# Substitutions in a minibinder against a YdhG-like protein

The target was a bacterial YdhG-like domain-containing protein.

Target sequence: MSDDAQIAGFLAKYAPAIVADLQVARAALTRLVPRGYELVYDNYNALAFGFGPTPRASDVVISLAAYPKWVTLFFLRGASLADPACLLQGSGSRVRSVRLSPLAVLESAGVQDLLGRALAGDAVAFGAAPALTTIVKSVSAKQRPRQPPGAGIAPAAAKPGNRPSRRDSP

Starting binder sequence: MKLTKKEKEELKSKFAVALLFNDGPKEIKNKYGLTKEEVKEILEEVMESIDPDTEYLSKKEAEEFIEAFLEEIFK

A model of the two together, with the target as the first chain:
Amino acid sequence: MSDDAQIAGFLAKYAPAIVADLQVARAALTRLVPRGYELVYDNYNALAFGFGPTPRASDVVISLAAYPKWVTLFFLRGASLADPACLLQGSGSRVRSVRLSPLAVLESAGVQDLLGRALAGDAVAFGAAPALTTIVKSVSAKQRPRQPPGAGIAPAAAKPGNRPSRRDSP
Amino acid sequence: MKLTKKEKEELKSKFAVALLFNDGPKEIKNKYGLTKEEVKEILEEVMESIDPDTEYLSKKEAEEFIEAFLEEIFK
């Protein structure tokens, strides 16, 4: 199965509004990272898209993660970033984040400044990378539900099993 | 074992990465000799820092997630 087909399957588990937000955010980060790697992890807790200059998870600089109710932008070395607007959340020695709720937060001047600073810290390595390549790195066998309880999953009767494209001999 | 403040802050970042990228949480636990209670405390703090409004999951859902994660690491 191609990486694109796998990613479509991962996205299908989320509510449409979360998919829409995530895909807009992925496109925005792709424009900021024309060279490098988008590493995809469909893990137990979230679907993550890490952007880095190499295919190694340890080199990821920024990441999106989709949760059942929102999309979050992570700065993997965010503790060292200047943050004059105090937008970054989190604790620990390195990782910080900003919830993209509403999605327009991504395009705010403060978040765009943080993205610029984070990416500039690795500008030489990104410049040496090939054109942005998306790689599915792992899929966890056990995953929590990707939609909140009662998220309006379509009834099974709305998904007919009689597709016309096949040999349905009685 | 009692973790120093500096060690706990570093472990929060390591577990945040492990949650994002499926990057060896059992290996981290083994390398640092962490008890189930120490990992639980770190995970609770990491999940609070991801959603400071504490609405990431309901309190019950967050507890269930943490217990499932602990069972996987310590089985």
């Amino acid at each position: 199965m191609s990486d694109d087909a796998q990613i479509a399957g991962f996205l299908a588990k989320y509510a449409p509004a979360i998919v829409a937000d995530l895909q807009v955010a992925r496109a925005a980060l792709t424009r900021l990272v024309p060279r490098g790697y988008e590493l995809v992890y469909d893990n137990y807790n979230a679907l993550a898209f890490g952007f880095g200059p190499t295919p190694r998870a340890s080199d990821v600089v920024i990441s999106l993660a989709a949760y059942p109710k929102w999309v979050t932008l992570f700065f993997l070395r965010g503790a060292s970033l200047a943050d004059p607007a105090c937008l970054l959340q989190g604790s620990g020695s390195r990782v910080r984040s900003v919830r993209l709720s509403p999605l327009a937060v991504l395009e705010s001047a403060g978040v765009q400044d943080l993205l610029g600073r984070a990416l500039a810290g690795d500008a030489v390595a990104f410049g040496a990378a090939p054109a942005l390549t998306t790689i599915v790195k792992s899929v966890s066998a056990k995953q929590r539900p990707r939609q909140p309880p009662g998220a309006g999953i379509a009834p099974a009767a709305a998904k007919p099993g009689n597709r016309p494209s096949r040999r349905d001999s009685p | 074992m009692k973790l120093t403040k500096k060690e706990k802050e570093e472990l929060k970042s390591k577990f945040a990465v492990a949650l994002l990228f499926n990057d060896g949480p059992k290996e981290i636990k083994n390398k640092y000799g962490l008890t189930k209670e120490e990992v639980k405390e770190i995970l609770e703090e990491v999940m609070e820092s991801i959603d400071p409004d504490t609405e990431y999951l309901s309190k019950k859902e967050a507890e269930e997630f943490i217990e499932a994660f602990l069972e996987e690491i310590f089985k």

All structures and binding outcomes here came from computer predictions of the complex, and none was measured.

## 1. K14P/F21E

Against the starting design, the first reference, K14P/F21E was predicted to destabilize the complex greatly, leaving no reliable binding arrangement. Binder Phe21, in helix 1, had occupied a largely nonpolar pocket formed by target Tyr41, Ala48, Gly50, Ala57, Val60, Ser63 and Leu76. Burying glutamate there was probably costly. Proline removed a positive charge near target Arg94 but may have distorted the helix.

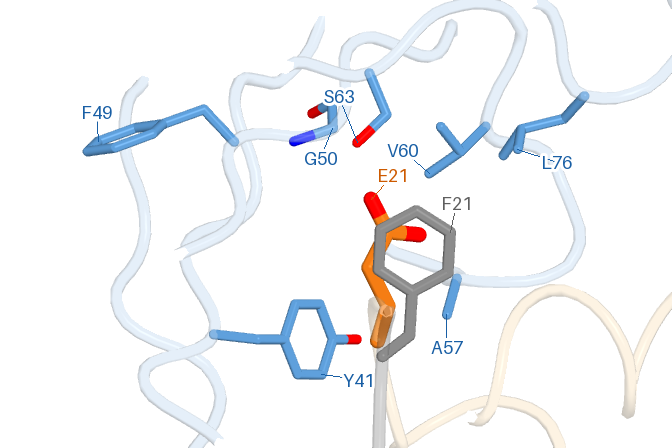
F21E beside target Tyr41, Val60, Ser63 and Leu76, with the old side chain gray, the new one orange and target residues blue. Each close-up shows one of several predicted models, with close polar atoms joined by dashes; the description keeps to bonds found in a majority of the models.

## 2. I50F/T54S

I50F/T54S gave a predicted gain and became the reference. In binder helix 3, Ile50 had touched only target Phe74, whereas the broader phenylalanine also reached Gly90, Val95, Arg96 and Ser97. Neighboring binder Ser49 gained hydrogen bonds to target Gly90 and Ser91. Loop position 54 made no lasting contact with either side chain, so fuller packing was the likelier cause, although it was not tested alone.

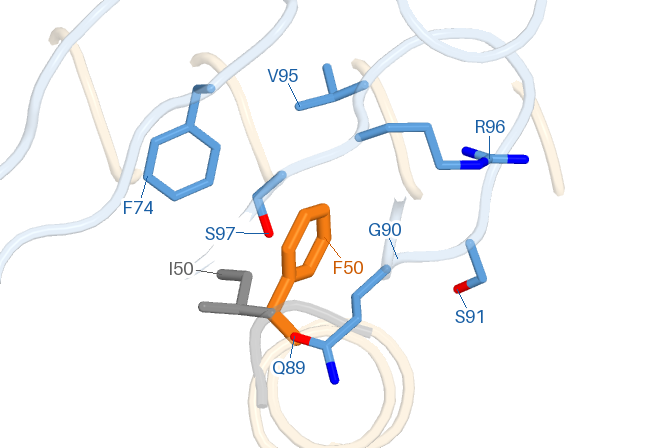
I50F with target Phe74, Gly90, Val95, Arg96 and Ser97.

## 3. F21W/E55I

A large predicted loss followed F21W/E55I, and the binder could not be placed with confidence. Binder loop residue Glu55 had only grazed target Arg99, so suspicion fell on position 21, where tryptophan's double ring may have been too bulky for the pocket.

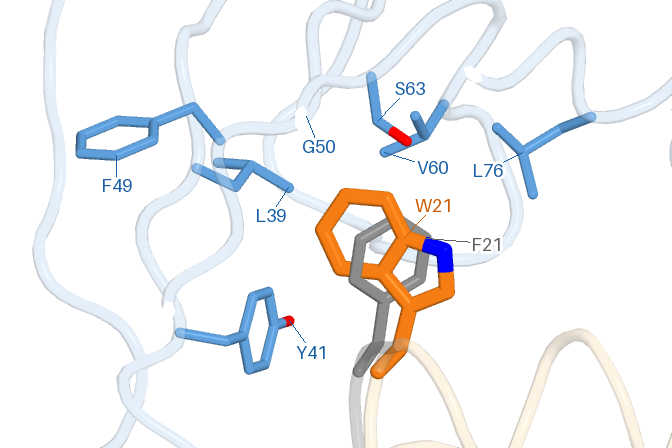
F21W with target Tyr41, Val60, Ser63 and Leu76.

## 4. E9N/L57V

E9N/L57V left predicted stability essentially unchanged and was not kept. In binder helix 1, Asn9 lost glutamate's hydrogen bond to target Gly92 but still packed there and kept a backbone bond to Ser93. Binder loop position 57 exchanged target Trp70 for Pro149. Neither original side chain appeared essential.

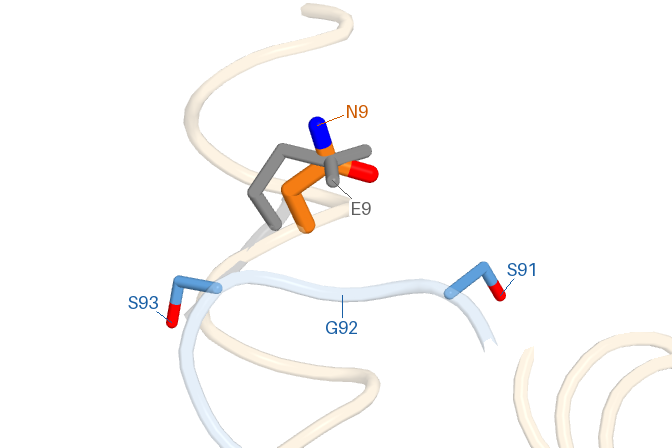
E9N with target Ser91, Gly92 and Ser93.

## 5. L20I/Y32F

This mutant, L20I/Y32F, was predicted to destabilize the complex severely. Like leucine, binder Ile20 packed against target Phe74 and made a backbone hydrogen bond to Asn43, while position 32 in helix 2 stayed clear of the target. The binder nevertheless shifted, and its Glu9 left target Gly92 and Ser93. The contacts at the substituted positions did not explain the loss.

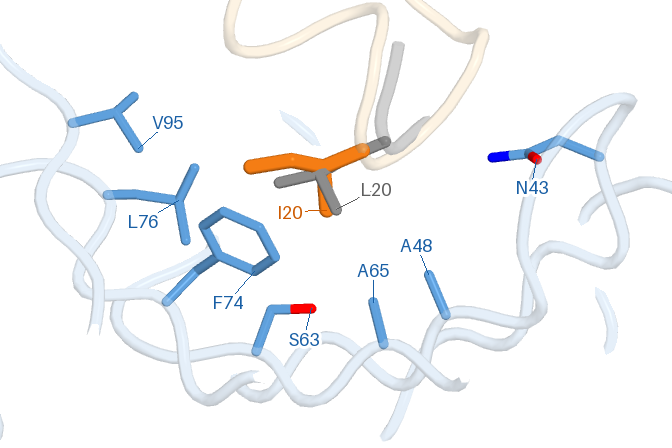
L20I with target Asn43, Phe74 and Val95.

## 6. K12R/N22P

With K12R/N22P, the predicted loss was large. Binder Lys12 had packed against target Ser91 and Gly92, but arginine made no lasting contact. In the loop after helix 1, Pro22 lay against target Tyr41 and Asn43, giving up asparagine's hydrogen bond to Ser140. The binder moved, perhaps because proline constrained the backbone next to its Phe21.

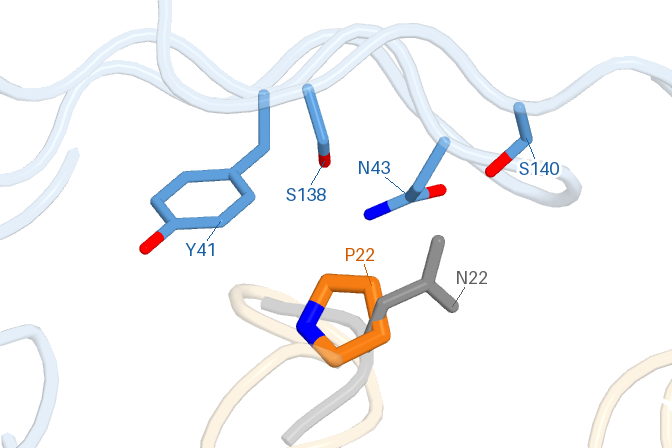
N22P with target Tyr41, Asn43 and Ser140.

## 7. E9L/F50T/D51N

E9L/F50T/D51N was predicted to be strongly destabilizing and yielded no dependable arrangement. Small, polar threonine probably could not replace binder Phe50 across target Phe74 and Val95. Neutral Asn51 could not form aspartate's salt bridge to target Arg99, and Leu9 lacked a hydrogen-bonding side chain. Their separate effects were unresolved.

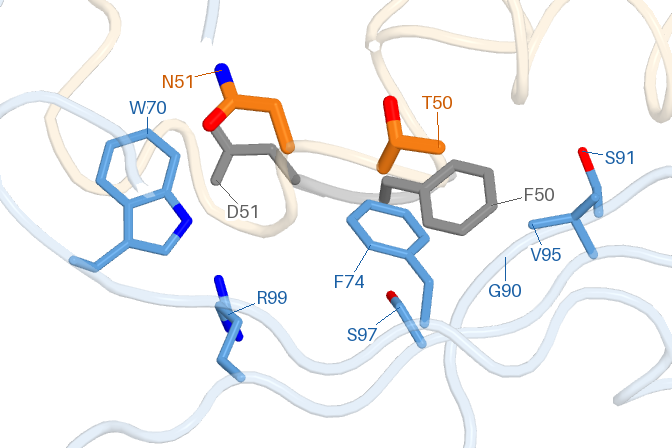
F50T and D51N, laid onto the earlier design's pose, with target Trp70, Phe74, Val95 and Arg99.

## 8. E10Q/S13Y/L20F

The helix 1 substitutions E10Q/S13Y/L20F brought a large predicted loss, with no trustworthy placement. Glutamine removed the charge that had paired binder Glu10 with target Arg94. Binder Ser13 had hydrogen-bonded to the target backbone from Ser93 to Val95, a close approach that tyrosine probably obstructed. Phenylalanine at 20 may also have crowded target Phe74.

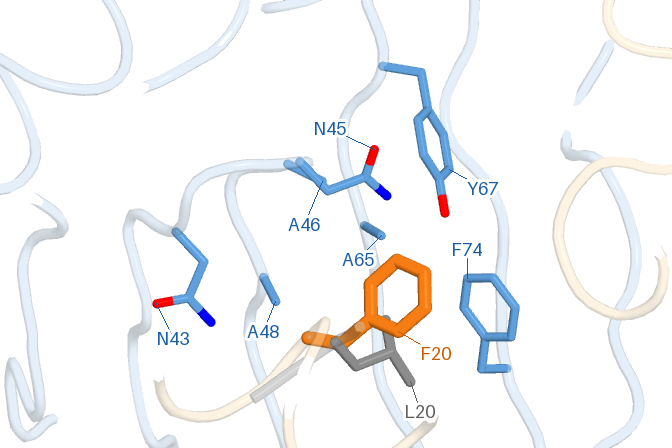
L20F with target Asn43, Tyr67 and Phe74.

## 9. S13R/F21L

S13R/F21L was predicted to destabilize the complex greatly, and its binding arrangement was uncertain. Arginine replaced the binder's small hydrogen-bonding serine with a long, positive side chain beside target Arg94. Leucine kept position 21 nonpolar but lacked the flat ring that had filled the pocket. Either could have been responsible.

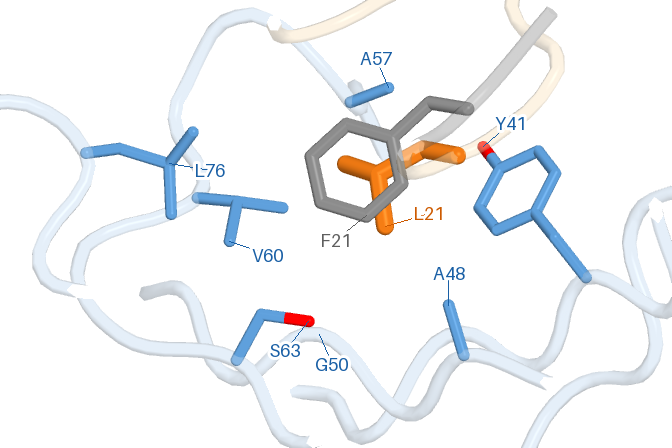
F21L with target Tyr41, Ala48, Val60 and Leu76.

## 10. M47I/E55L

M47I/E55L was predicted to stabilize the complex and replaced the reference. Position 47 in binder helix 3 had no lasting target contact before or after. The binder settled differently: position 55, formerly brushing target Arg99, now made a backbone hydrogen bond to Asn45. Binder Val17 reached target Ala57 and binder Asp23 bonded to target Tyr41, while binder Glu9 lost its hold. The gain seemed to reflect this repositioning, perhaps helped by leucine suiting the nearby aromatic surface.

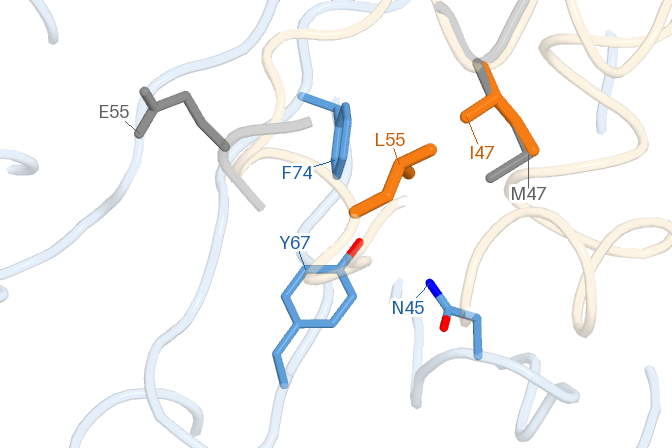
E55L and M47I, with the old binder laid onto the new pose, and target Asn45, Tyr67 and Phe74.

## 11. D23Y/E61F

For D23Y/E61F, the prediction was a large loss. Binder Tyr23 still touched target Ala57 but lost aspartate's hydrogen bond and packing with Tyr41. In binder helix 4, Phe61 packed against target Arg144 and Pro145 but could not retain glutamate's salt bridge to Arg144. Nonpolar contact apparently did not compensate for these polar partnerships.

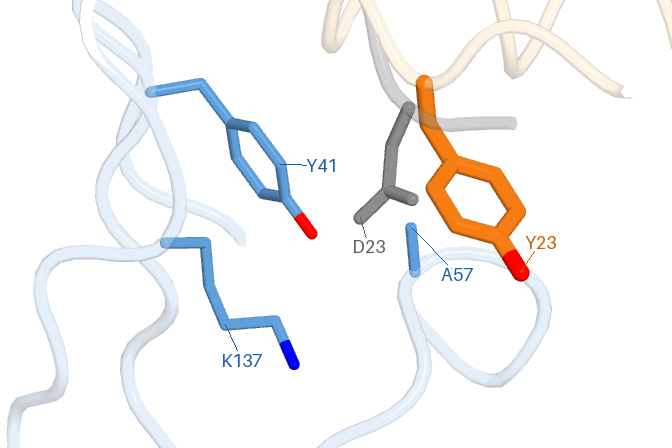
D23Y with target Tyr41, Ala57 and Lys137.

## 12. F21S/E64R

F21S/E64R was predicted to destabilize the complex severely. Of the pocket residues, binder Ser21 touched only target Tyr41. Position 64 in binder helix 4 merely skimmed target Tyr44 with either charge, so the emptied pocket was the probable cause.

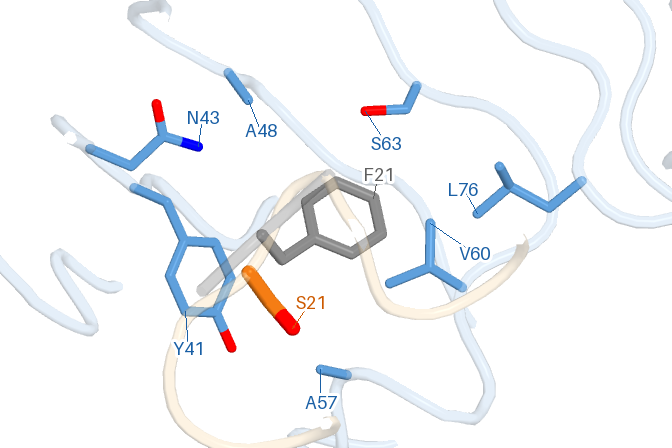
F21S with target Tyr41, Ala48, Val60 and Leu76.

## 13. E9D/S54L

E9D/S54L produced a predicted loss. Binder position 9 remained marginal, just reaching target Ser93. In the repositioned reference, binder Ser54 had hydrogen-bonded to target Ser97 and packed against Phe74. Leucine, lacking a hydroxyl, lay against target Gln89 and Arg99 instead, and binder Asp53 lost its salt bridge to that arginine. New backbone bonds to target Trp70 and Thr72 apparently did not make up the difference.

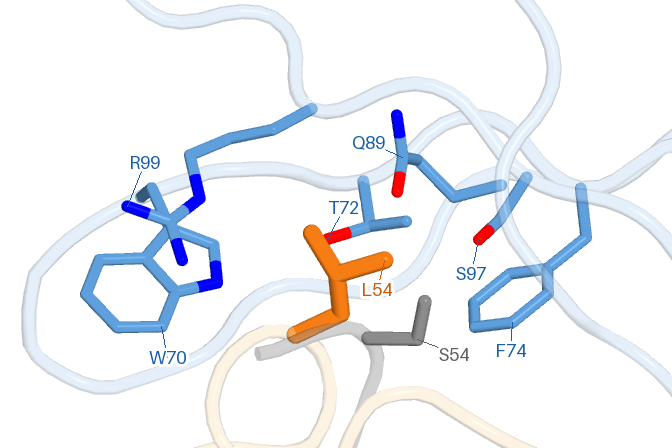
S54L with target Trp70, Thr72, Gln89, Ser97 and Arg99.

## 14. E9R/L19M/F21Y

E9R/L19M/F21Y was predicted to destabilize the complex. Binder Arg9 packed against target Ser93, and position 19 still only grazed target Asn43. Binder Tyr21 kept most pocket contacts and hydrogen-bonded to target Ser63, but no longer touched Gly50. Accommodating the hydroxyl may have cost more than its new bond returned.

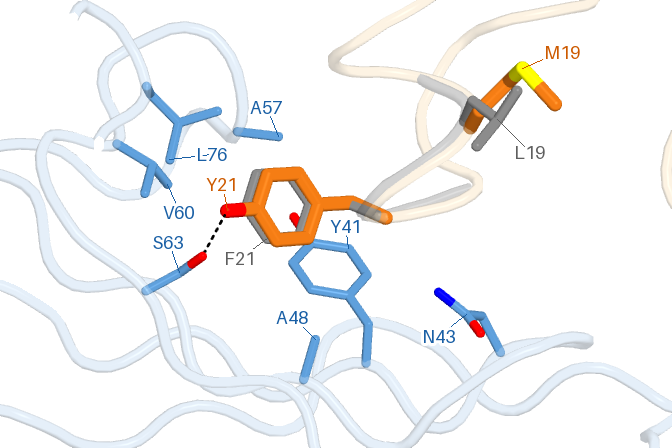
F21Y and L19M with target Tyr41, Asn43, Val60 and Ser63.

## 15. S13D/D51G/Y56D

S13D/D51G/Y56D yielded a predicted gain and was adopted as the reference. Binder Asp13 formed a salt bridge with target Arg94 and a hydrogen bond to Ser93. Replacing tyrosine, binder Asp56 kept contact with target Tyr67 and Trp70 while adding a salt bridge and hydrogen bond to Lys69. Glycine at 51 gave up most contact with target Gln89 but may have freed the binder loop, where Asp53 and Ser54 gained backbone bonds to target Gln89, Trp70 and Thr72. Charge pairing plausibly helped, though no substitution was isolated.

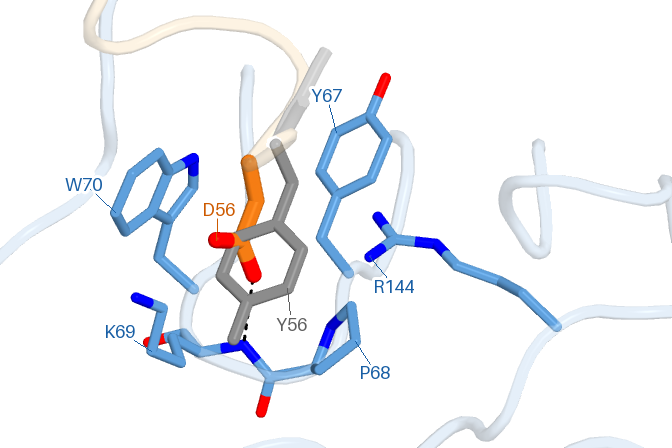
Y56D with target Tyr67, Lys69, Trp70 and Arg144.

## 16. G51N/P52Y

A predicted loss accompanied G51N/P52Y. Binder Gly51 and Pro52 had lightly touched target Gln89, and their replacements made no lasting contact. Nearby, binder Phe50 left target Phe74 and binder Asp53 lost its bond to target Gln89. The glycine and proline probably mattered by shaping the loop.

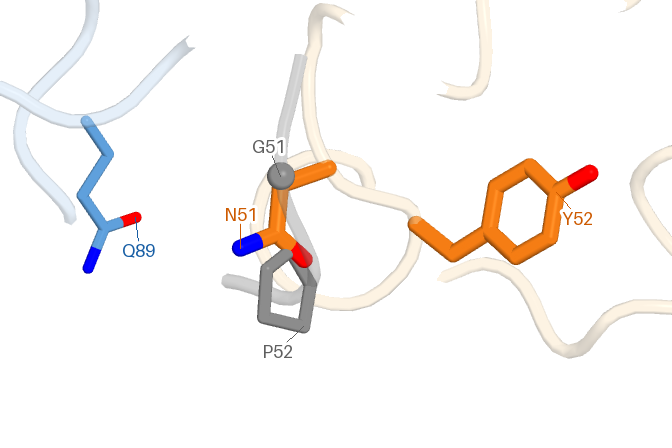
G51N and P52Y with target Gln89.

## 17. F21Y/L55Y/D56F

F21Y/L55Y/D56F was predicted to destabilize the complex greatly. Binder Tyr21 bonded to target Ser63 but lost Gly50, Ala57 and Leu76, and binder Asp23 left target Tyr41. Binder Tyr55 preserved leucine's packing against target Tyr67 and Phe74. Phenylalanine at 56 touched only target Arg144, forfeiting the salt bridge to Lys69. Both the pocket and the loop therefore probably suffered.

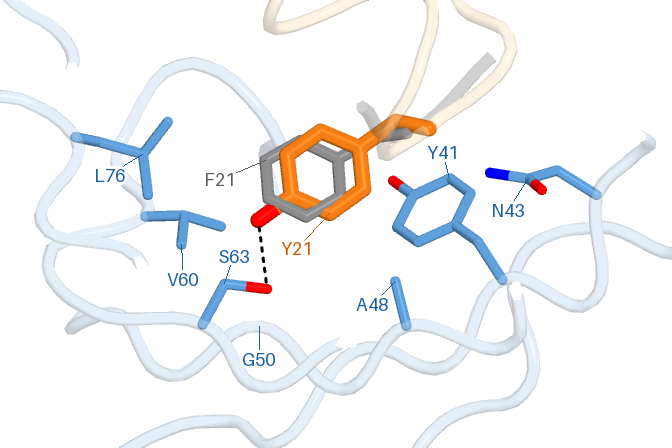
F21Y with target Tyr41, Ala48, Val60 and Ser63.

## The final design

The best design was mutant 15, carrying S13D/M47I/I50F/D51G/T54S/E55L/Y56D. Its interface was confidently modelled, with a large predicted gain over the start.

Final binder sequence: MKLTKKEKEELKDKFAVALLFNDGPKEIKNKYGLTKEEVKEILEEVIESFGPDSLDLSKKEAEEFIEAFLEEIFK

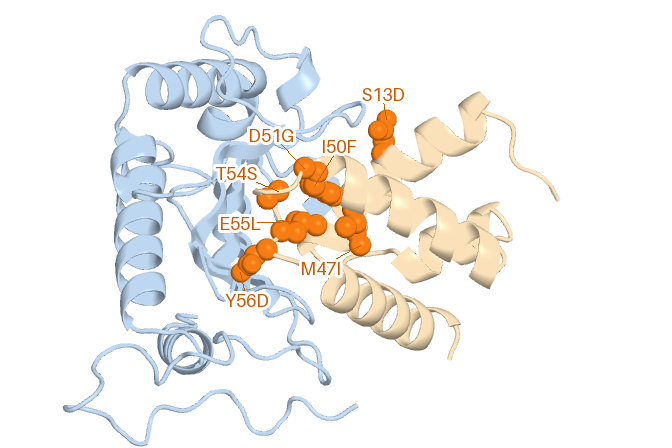
The final complex, with the target pale blue, the binder pale orange and side chains differing from the start as orange spheres.

## What the predictions favored

The predictions favored phenylalanine at binder position 21, filling the pocket around target Tyr41, Val60 and Leu76. Every mutant with a smaller, larger or more polar residue there fared worse, although each carried other substitutions. Binder Leu20, Phe50 and Leu55 supplied further nonpolar packing around target Phe74.

Around this core, the favored designs placed acidic side chains opposite the target's basic ones: binder Asp13, Asp53, Asp56 and Glu61 paired with target Arg94, Arg99, Lys69 and Arg144, respectively. Binder Asn22, Asp23 and Ser54 provided short hydrogen-bonding side chains for target Ser140, Tyr41 and Ser97, while binder Gly51 and Pro52 appeared to hold their loop in a suitable shape.

The predictions argued against bulky or positive residues at binder position 13, proline at 14 or 22, a small polar residue at 50, and aromatic replacements for the acids at 23, 56 and 61. Because substitutions were always combined, these preferences remained inferences.